The target is a hydrogenase maturation protease from Anaerolineae, or possibly one domain of it. Proteases of this family trim the large subunit of nickel-iron hydrogenases during assembly.

Target sequence: MRGIAVSRVLVIGYGNPSRRDDGVGHYVVKALRRRSGEVVDVLSFHQLVPELAERVADYDLVIFVDAHTNAYGEGLEIRPLRPDQGPSALSHHVRPEMVLAMAKALYGGEPRAFVFSIRGYDFGFGTELSEGTRKHADMAIERILEMVRNRGHGQGDRLSM

The starting design is a 63-residue minibinder with two helices joined by a loop.

Starting sequence: MTKKEKLEYGLEIYNFAIDMAEEYYENGLPPYESEDGKEMTKEEYIELLARILQKAIKRILKE

A model of the two together, with the target as the first chain:
């Protein structure tokens, strides 16, 4: 498929939406579903699952969105990902790098991939994000939309921190 | 990876995914939300995993 290539983009939000800021990935996905039309495909999970590898293998760009709790970290941290099986110390804990490794090994897919980690401040019971997390999530949404628009013009841009 | 190594890896992933699925459904937390809002039964999910494994096997064998 060479001719006129349009980047296929998948955004995957994961976390527990009943635990306030741990639901930030779901918040981002919901907003992108409304604002991106059909330009971005979106998925939401409580946890990443191994079979996701088959789905991601068909995309050019995959963005994982979750929360982080590092008090010294930035409100929005963006990190490029590479396939990495890593140790399976927690056999029921699937990481984005493992999904990418499975996609490459089993299905031949090698999407460019990033994780957008958004700092969470409140993990109590509830569905609403704290103000801090919401502000950083809104920044993540705008950054993702910017990345998608730039790639949709047939010119690849590298995300820089 | 060789074809043999990819097939062995695929089987390990399938077994791992089956173990995760059994735990999720025993705890009432199915791993997938269906696109139409209906929850997949454990049996439907296991069938999905089998089809996905078959797809991987076909691709590896044709390499």
């Amino acid at each position: 498929m060479r001719g006129i290539a349009v980047s296929r983009v998948l955004v995957i939000g994961y976390g527990n939406p009943s635990r306030r800021d741990d639901g930030v990935g779901h918040y981002v996905v919901k907003a992108l579903r409304r604002r991106s039309g059909e330009v971005v495909d979106v998925l939401s999970f409580h946890q990443l699952v191994p079979e996701l590898a088959e789905r991601v293998a068909d995309y050019d760009l995959v963005i994982f969105v979750d929360a982080h709790t590092n008090a010294y970290g930035e409100g929005l941290e963006i990190r490029p990902l590479r396939p990495d099986q890593g140790p399976s110390a927690l056999s029921h804990h699937v990481r984005p790098e493992m999904v990418l490794a499975m996609a490459k090994a089993l299905y031949g897919g090698e999407p460019r991939a990033f994780v957008f980690s958004i700092r969470g401040y409140d993990f109590g019971f509830g569905t609403e994000l704290s103000e801090g997390t919401r502000k950083h999530a809104d920044m993540a949404i705008e950054r993702i939309l910017e990345m998608v628009r730039n790639r949709g013009h047939g010119q690849g841009d590298r995300l820089s921190m | 990876m060789t074809k043999k190594e990819k097939l062995e890896y695929g089987l390990e992933i399938y077994n791992f995914a089956i173990d995760m699925a059994e735990e999720y459904y025993e705890n009432g937390l199915p791993p997938y939300e269906s696109e139409d809002g209906k929850e997949m039964t454990k049996e439907e999910y296991i069938e999905l995993l089998a089809r996905i494994l078959q797809k991987a096997i076909k691709r590896i064998l044709k390499e």

The site spans two helical stretches of the target, one bearing Pro50, Glu51 and Glu54 and the other running from Met98 to Tyr107, along with nearby loops and the strand residue Phe45. The binder's first helix lies across target Pro50, His92 and Met102, while its second runs past target Glu51, Glu54 and Tyr107. All structures here are computed, and effects on binding are inferred from those models without any measurement. Each round mutates the current lead, the best design so far, and is compared with it.

## Round 1: position 59

Arg59→Tyr, near the end of the binder's second helix, is predicted to be strongly deleterious. The arginine lies against target Tyr107 and hydrogen-bonds to its backbone, whereas the variant has no reliable binding pose. Tyrosine is more rigid and places its one polar group differently, so it probably cannot reproduce that bond.

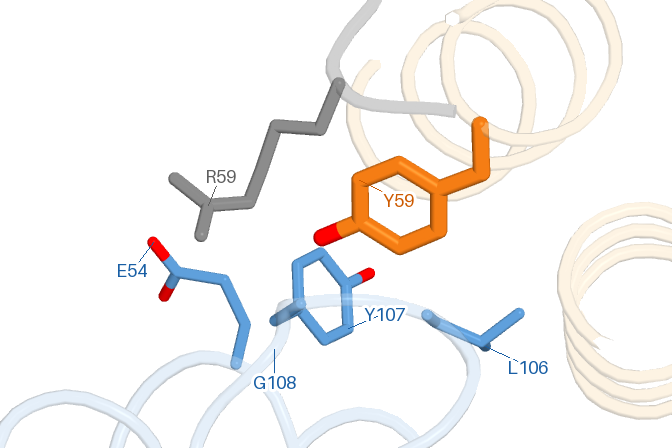
Arg59→Tyr, overlaid on the earlier pose near target Leu106, Tyr107 and Gly108, with the old side chain gray, the new one orange and target residues blue. In every panel, a dashed line is a polar contact in that particular model; the discussion ignores those that don't recur across predictions.

## Round 2: positions 32 and 59

Pairing Tyr32→Glu in the binder's loop with Arg59→Tyr is also predicted to be highly deleterious. Binder Tyr32 rests on target Phe45 and Glu51, and the mutant cannot be placed with confidence. A glutamate beside target Glu51 could be repelled, but the arginine mutation already does comparable damage alone.

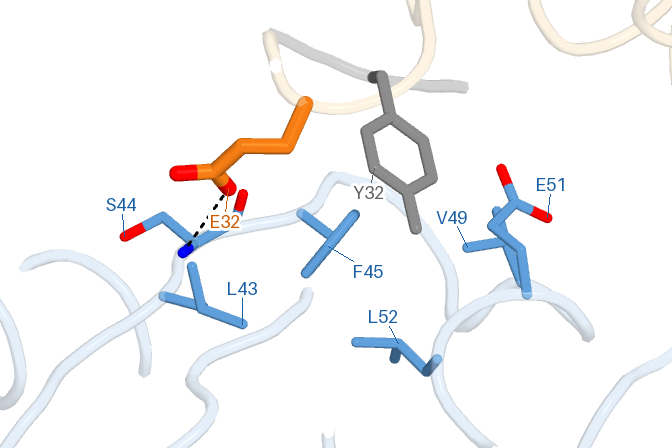
Tyr32→Glu, with target Phe45, Val49 and Glu51.

## Round 3: positions 23 and 55

The binder mutations Glu23→Asp and Lys55→Glu together have a strongly deleterious predicted effect. In the current lead, Glu23 on the first helix hydrogen-bonds to target His92, and Lys55 on the second forms a salt bridge with target Glu54. No dependable pose emerges for the variant. The shorter aspartate may fall short of the histidine, and the charge reversal would set two acids side by side; either could contribute.

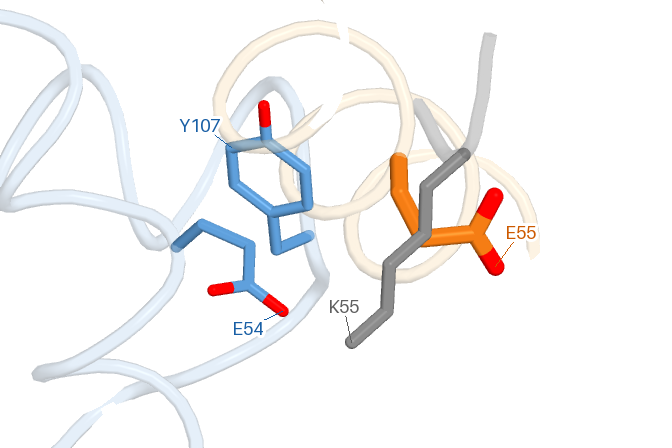
Lys55→Glu, superimposed on the earlier pose beside target Glu54 and Tyr107.

## Round 4: positions 9 and 13

Tyr9→Phe and Ile13→Met, a turn apart on the binder's first helix, are jointly predicted to be beneficial. Phe9 keeps the tyrosine's contacts with target Gln85, Met102 and Ala105 and adds Ala101. Met13 retains target Met102 and extends to Met98, while binder Ile60 now meets target Leu106.

This largely nonpolar patch plausibly suits a ring without a hydroxyl and a flexible chain with more reach, although the two effects cannot be separated. Both mutations enter the current lead.

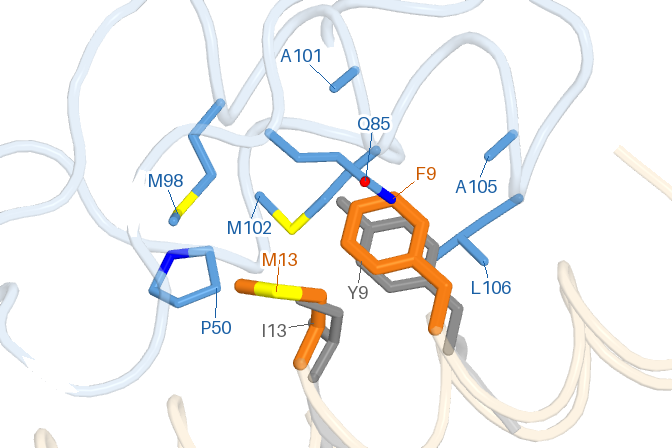
Tyr9→Phe and Ile13→Met, with target Gln85, Met98, Ala101, Met102 and Ala105.

## Round 5: positions 45 and 49

Tyr45→Leu with Leu49→Phe, both in the binder's second helix, is predicted to be severely deleterious. The original residues both press against target Glu51, and the tyrosine also hydrogen-bonds to it. The variant's placement is uncertain. Leucine cannot supply that bond and phenylalanine may crowd the site, which could leave the target's acid covered but short of a polar partner.

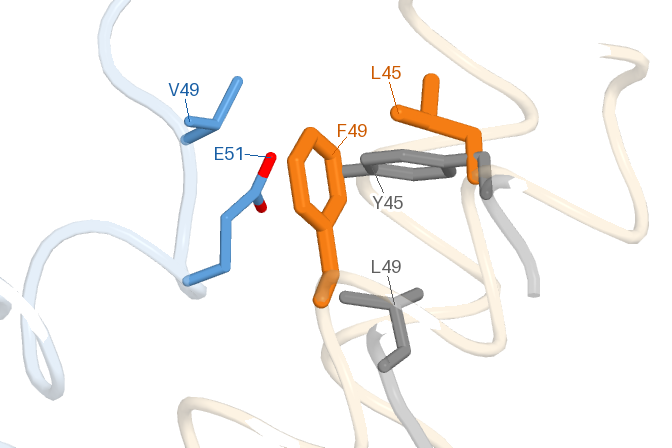
Tyr45→Leu and Leu49→Phe, laid over the earlier pose near target Val49 and Glu51.

## Round 6: position 52

Ile52→Val, in the middle of the binder's second helix, is predicted to be beneficial. Valine preserves the contact with target Glu54 and the backbone hydrogen bond to target Tyr107, but in this model no longer touches target Glu51. The contacts do not explain the gain, though a smaller side chain may let the helix settle more comfortably. Val52 is carried forward.

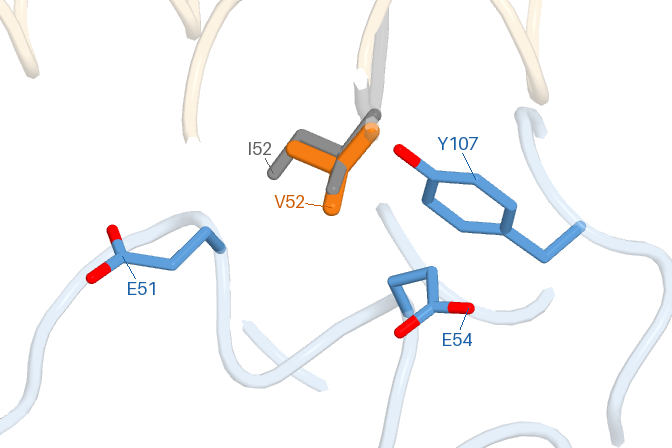
Ile52→Val, with target Glu51, Glu54 and Tyr107.

## Round 7: positions 53 and 55

The combination of Leu53→Phe and Lys55→Arg on the binder's second helix is beneficial in the predictions. Leu53 only grazes target Tyr107, whereas Phe53 settles against target Met102 and Leu106. Arg55 maintains the salt bridge to target Glu54 but gives up the lysine's contact with Tyr107.

The first helix adjusts too: binder Phe9 gains target Leu106, binder Met20 and Glu23 pack against target His92, and binder Tyr24 loses its hydrogen bond to target Gln47. Fuller coverage of the hydrophobic patch is a reasonable explanation, but the arginine may share the credit. Both join the current lead.

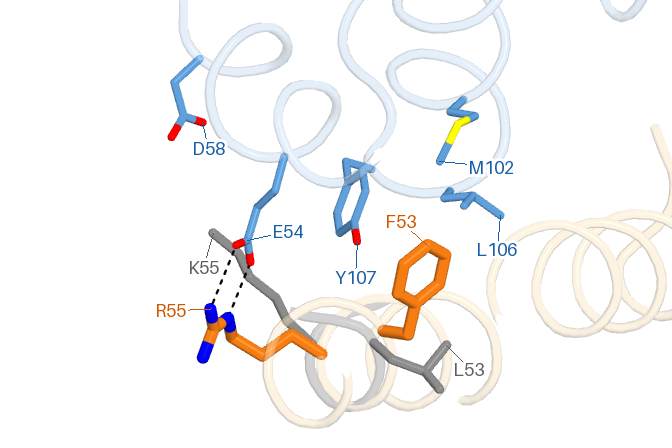
Leu53→Phe and Lys55→Arg, with target Glu54, Met102, Leu106 and Tyr107.

## Round 8: positions 29 and 63

Leu29→Ile in the binder's loop and Glu63→Leu at its C-terminus are together predicted to be deleterious. Position 29 trades a glancing contact with target Gln47 for packing on His46, and position 63 stays clear of the target either way. Binder Met20 and Glu23 stop packing against target His92, which may outweigh the new contact at the rim.

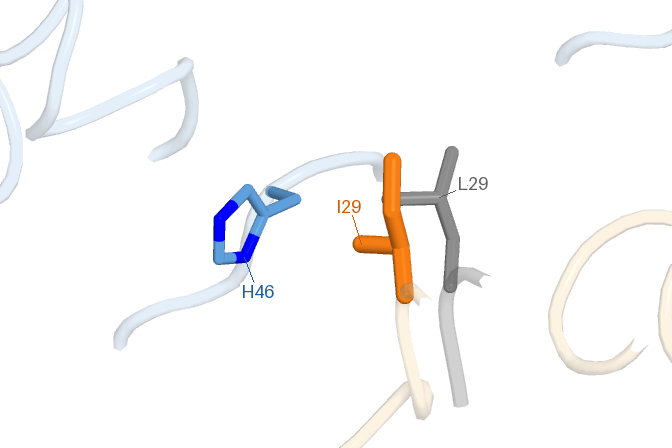
Leu29→Ile, with target His46.

## Round 9: positions 10 and 59

A deleterious effect is predicted for Gly10→Ala, in the binder's first helix, combined with Arg59→Tyr. Ala10 makes fuller contact with target Leu106 than glycine does. Tyr59 spreads over target Leu106, Tyr107 and Gly108 but lacks the arginine's hydrogen bond. Binder Phe9 also loses target Leu106, and Met20 and Glu23 lose their packing on target His92. The added nonpolar contact apparently fails to cover these losses.

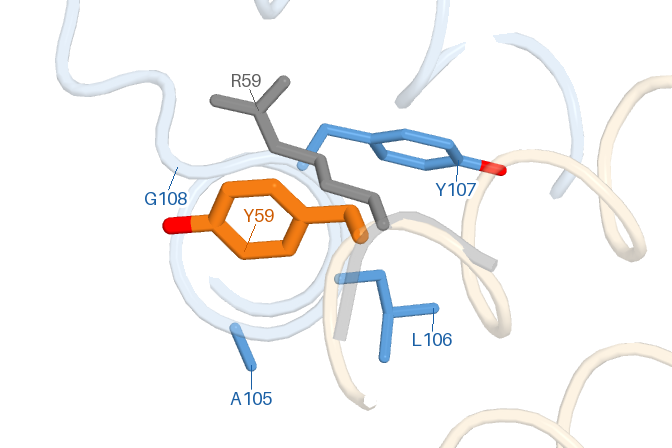
Arg59→Tyr, with target Ala105, Leu106, Tyr107 and Gly108.

## Round 10: positions 16 and 32

Phe16→Tyr in the binder's first helix, with Tyr32→Phe in its loop, is predicted to be deleterious. Position 16 leaves target Met98, keeps Val94, and gains Pro50, His92 and hydrogen bonds to the backbone of His92 and His93. Phe32 stays on target Phe45 but loses both packing and the hydrogen bond that Tyr32 now makes with target Glu51.

One hydroxyl is thus added and another removed. The bond to the acid may be the more valuable, but binder Met20 and Glu23 again lose packing on target His92, so the cause is unresolved.

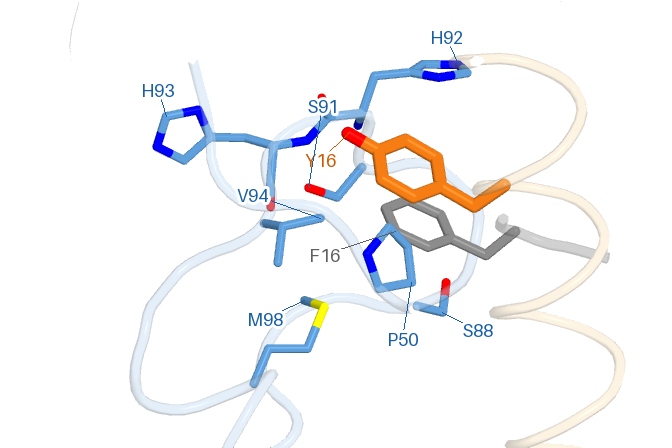
Phe16→Tyr, with target Pro50, His92, His93, Val94 and Met98.

## Round 11: position 59

Arg59→Tyr alone, now made in the current lead, is predicted to be deleterious. Unlike in round 1, the binder keeps a pose, with the ring on target Leu106, Tyr107 and Gly108. The bond to the Tyr107 backbone disappears, as do binder Tyr32's bond to target Glu51 and the packing of Met20 and Glu23 on target His92. This suggests that arginine's polar anchor is worth more than broader ring contact, and it shows that round 9's decline does not require the alanine.

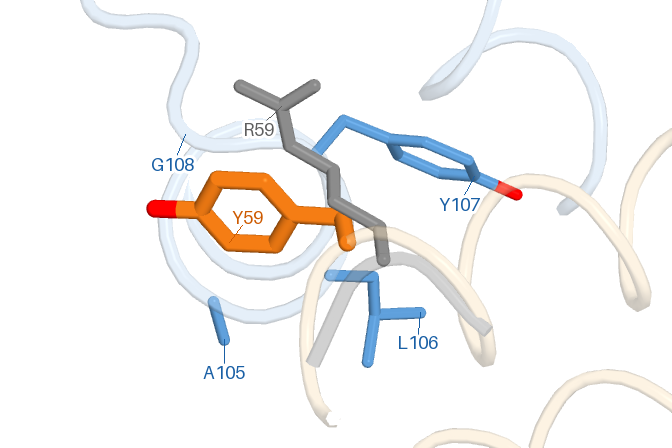
Arg59→Tyr, beside target Leu106, Tyr107 and Gly108.

## Round 12: positions 53 and 55

Shortening two binder side chains through Phe53→Ala and Arg55→Val is predicted to be strongly deleterious. Neither replacement keeps a consistent contact, so the ring's packing on target Met102 and Leu106 and the salt bridge to target Glu54 vanish together. Binder Tyr14 picks up target Met102 and a hydrogen bond to Tyr107, seemingly too little to compensate.

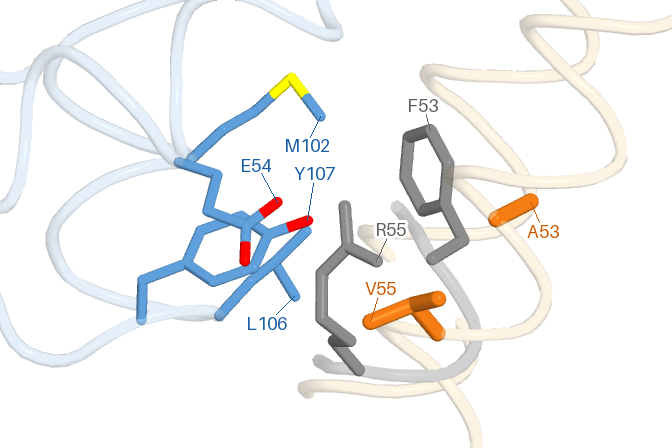
Phe53→Ala and Arg55→Val, with target Glu54, Met102 and Leu106.

## Round 13: positions 45 and 53

For the binder pair Tyr45→Asp and Phe53→Ile, the prediction is severely deleterious, with no credible pose. Aspartate replaces a hydrogen-bond donor to target Glu51 with a like charge. Isoleucine is shorter than phenylalanine and may not reach target Met102 and Leu106. Two separate parts of the interface are altered, so neither mutation can be singled out.

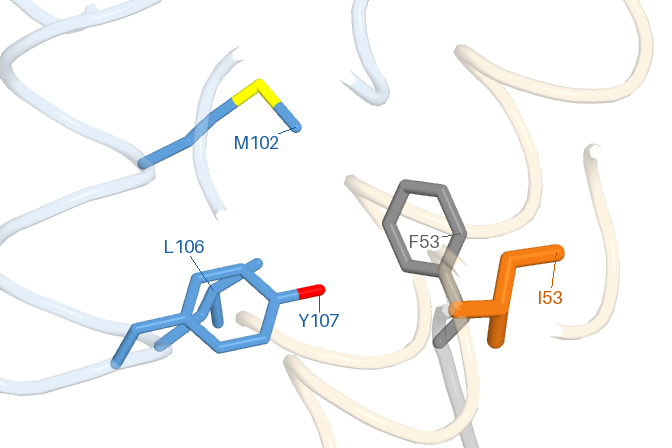
Phe53→Ile, overlaid on the earlier pose near target Met102, Leu106 and Tyr107.

## Round 14: positions 52 and 59

Val52→Tyr and Arg59→Trp, on the binder's second helix, are predicted to be highly deleterious together. Val52 in the current lead touches target Glu51 and Glu54, whereas Tyr52 lies among Pro50, Glu51, Met102 and Leu106. Trp59 moves onto target Ala105 and Leu106. Both hydrogen bonds to target Tyr107 are lost and the binder shifts, suggesting that the original arrangement cannot accommodate these two large rings.

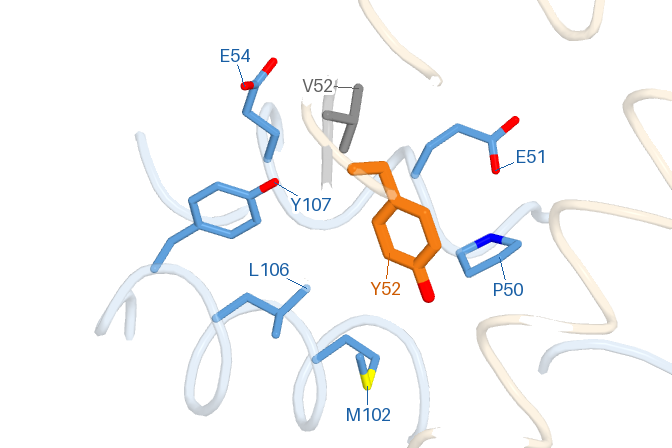
Val52→Tyr, with target Pro50, Glu51, Glu54, Met102 and Leu106.

## Round 15: positions 16 and 56

Phe16→Ser in the binder's first helix plus Ala56→Met in its second is predicted to be strongly deleterious. Serine gives up the ring's packing on target Val94 and Met98 and merely brushes Pro50, Leu90 and Ser91. Met56 adds target Leu106 to the existing Tyr107 contact, but binder Tyr32 and Leu48 lose packing on target Glu51, and Val52 leaves target Glu54. A gap under one helix and extra bulk under the other could both disturb the fit.

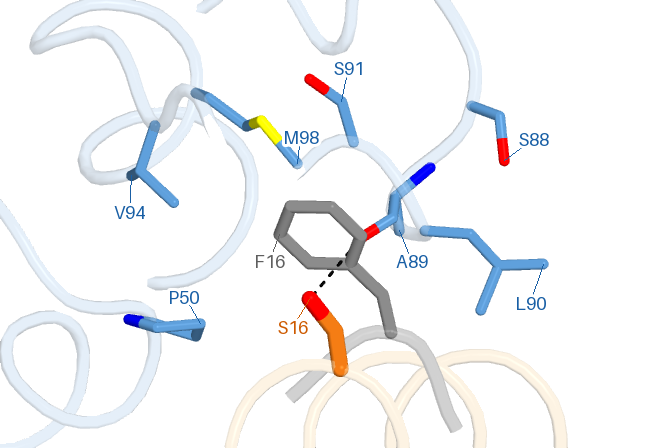
Phe16→Ser, with target Pro50, Leu90, Ser91, Val94 and Met98.

## Round 16: positions 9 and 53

The models rate the binder mutations Phe9→Trp and Phe53→Asn as highly deleterious in combination. Trp9 keeps target Gln85, Met102 and Ala105 but exchanges Leu106 for Ala101. Asn53 makes no lasting contact, as might be expected of a short polar residue facing a greasy surface. Target Leu106 thereby loses both aromatic partners, a plausible cause that leaves tryptophan's own effect unknown.

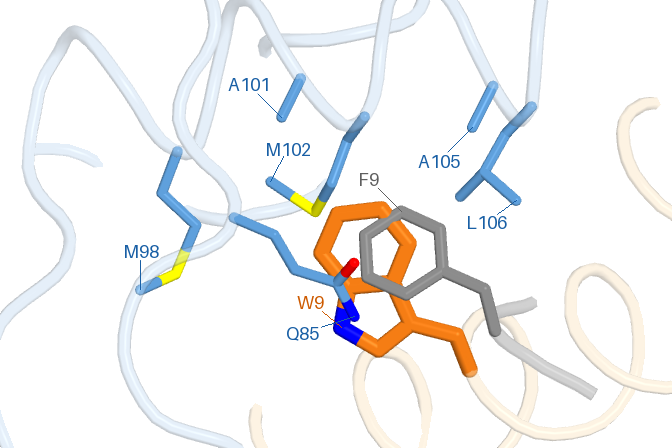
Phe9→Trp, with target Gln85, Ala101, Met102, Ala105 and Leu106.

## Round 17: positions 49 and 59

Leu49→Phe with Arg59→Lys, in the binder's second helix, is predicted to be severely deleterious. Leucine sits against target Glu51 and arginine bonds to the target Tyr107 backbone, but the variant yields no trustworthy pose. Lysine keeps the charge without arginine's flat, multi-donor tip. Phe49 also featured in round 5's lost pose, so crowding near target Glu51 is an equally possible cause.

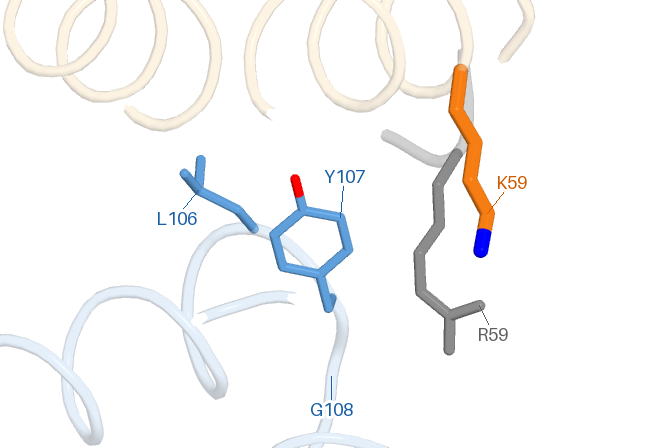
Arg59→Lys, with target Leu106, Tyr107 and Gly108.

## Round 18: position 55

Arg55→Phe is predicted to be deleterious. The binder's new ring packs on target Glu54 and Tyr107 but cannot form the salt bridge, and binder Phe53 loses touch with target Met102. As a single mutation, it supports the inference that this position is better served by a positive charge than by added hydrophobic surface.

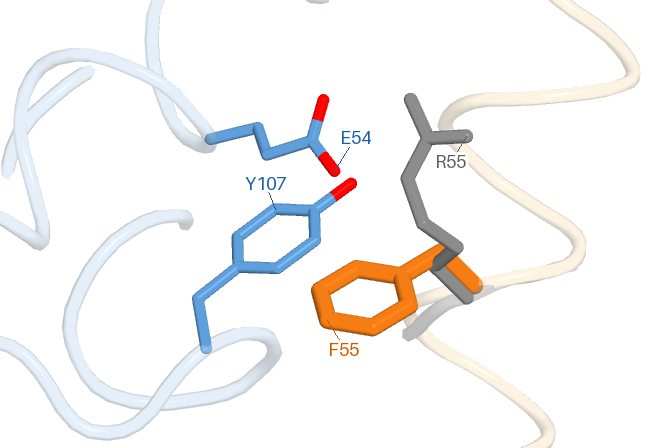
Arg55→Phe, with target Glu54 and Tyr107.

## Round 19: positions 9 and 10

Phe9→Leu and Gly10→Pro, neighbours in the binder's first helix, have a strongly deleterious predicted effect. Leu9 retains only target Leu106, abandoning Gln85, Met102 and Ala105. Pro10 also contacts target Leu106, but proline lacks the backbone donor a helix needs and may distort it. Binder Phe53 loses target Met102 as well, leaving that patch less well covered.

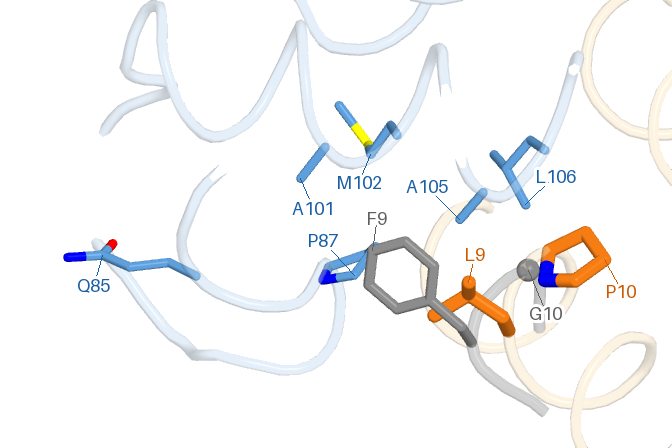
Phe9→Leu and Gly10→Pro, with target Gln85, Met102, Ala105 and Leu106.

## The final design

The best design overall is the one from round 7, carrying Tyr9→Phe, Ile13→Met, Ile52→Val, Leu53→Phe and Lys55→Arg. It is predicted to bind far better than the starting design, and its interface is modelled with confidence.

Final sequence: MTKKEKLEFGLEMYNFAIDMAEEYYENGLPPYESEDGKEMTKEEYIELLARVFQRAIKRILKE

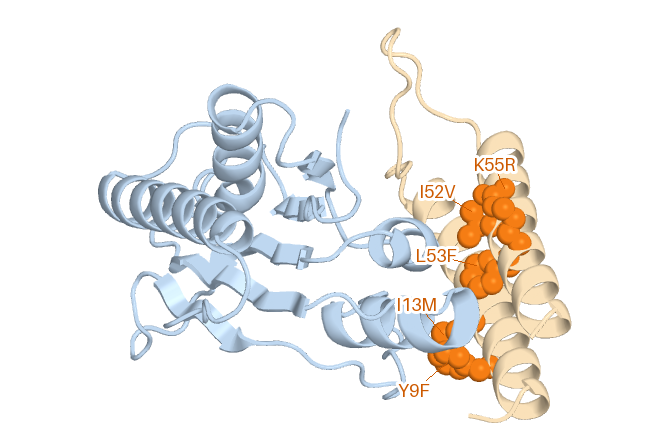
The final complex, with the target pale blue, the binder pale orange and the side chains that differ from the start shown as orange spheres.

## What this target wants

The predictions favor broad nonpolar coverage of target Met98, Met102, Ala105 and Leu106. The binder supplies it through phenylalanines at 9 and 53 and methionine at 13, with Phe16 on target Val94 and Met98 and Ile60 on target Leu106. Between the target's two acids, binder position 52 does better with valine than with isoleucine.

Around that core, the models favor specific polar partners. Binder Arg55 pairs with target Glu54, and binder Arg59 donates to the target Tyr107 backbone; an aromatic replacement at either is deleterious on its own. Binder Tyr32 and Tyr45 hydrogen-bond to target Glu51, with Leu48 and Leu49 packed alongside, and binder Met20 and Glu23 hold target His92. The evidence for these comes from paired mutations and is less direct.

On the same paired evidence, the predictions argue against acids facing target Glu51 or Glu54, small or polar residues in place of the binder's core phenylalanines, extra bulk at binder positions 49, 52 and 56, and proline within the first helix. Added contacts repeatedly fail to improve predicted binding when an existing hydrogen bond or salt bridge is lost with them.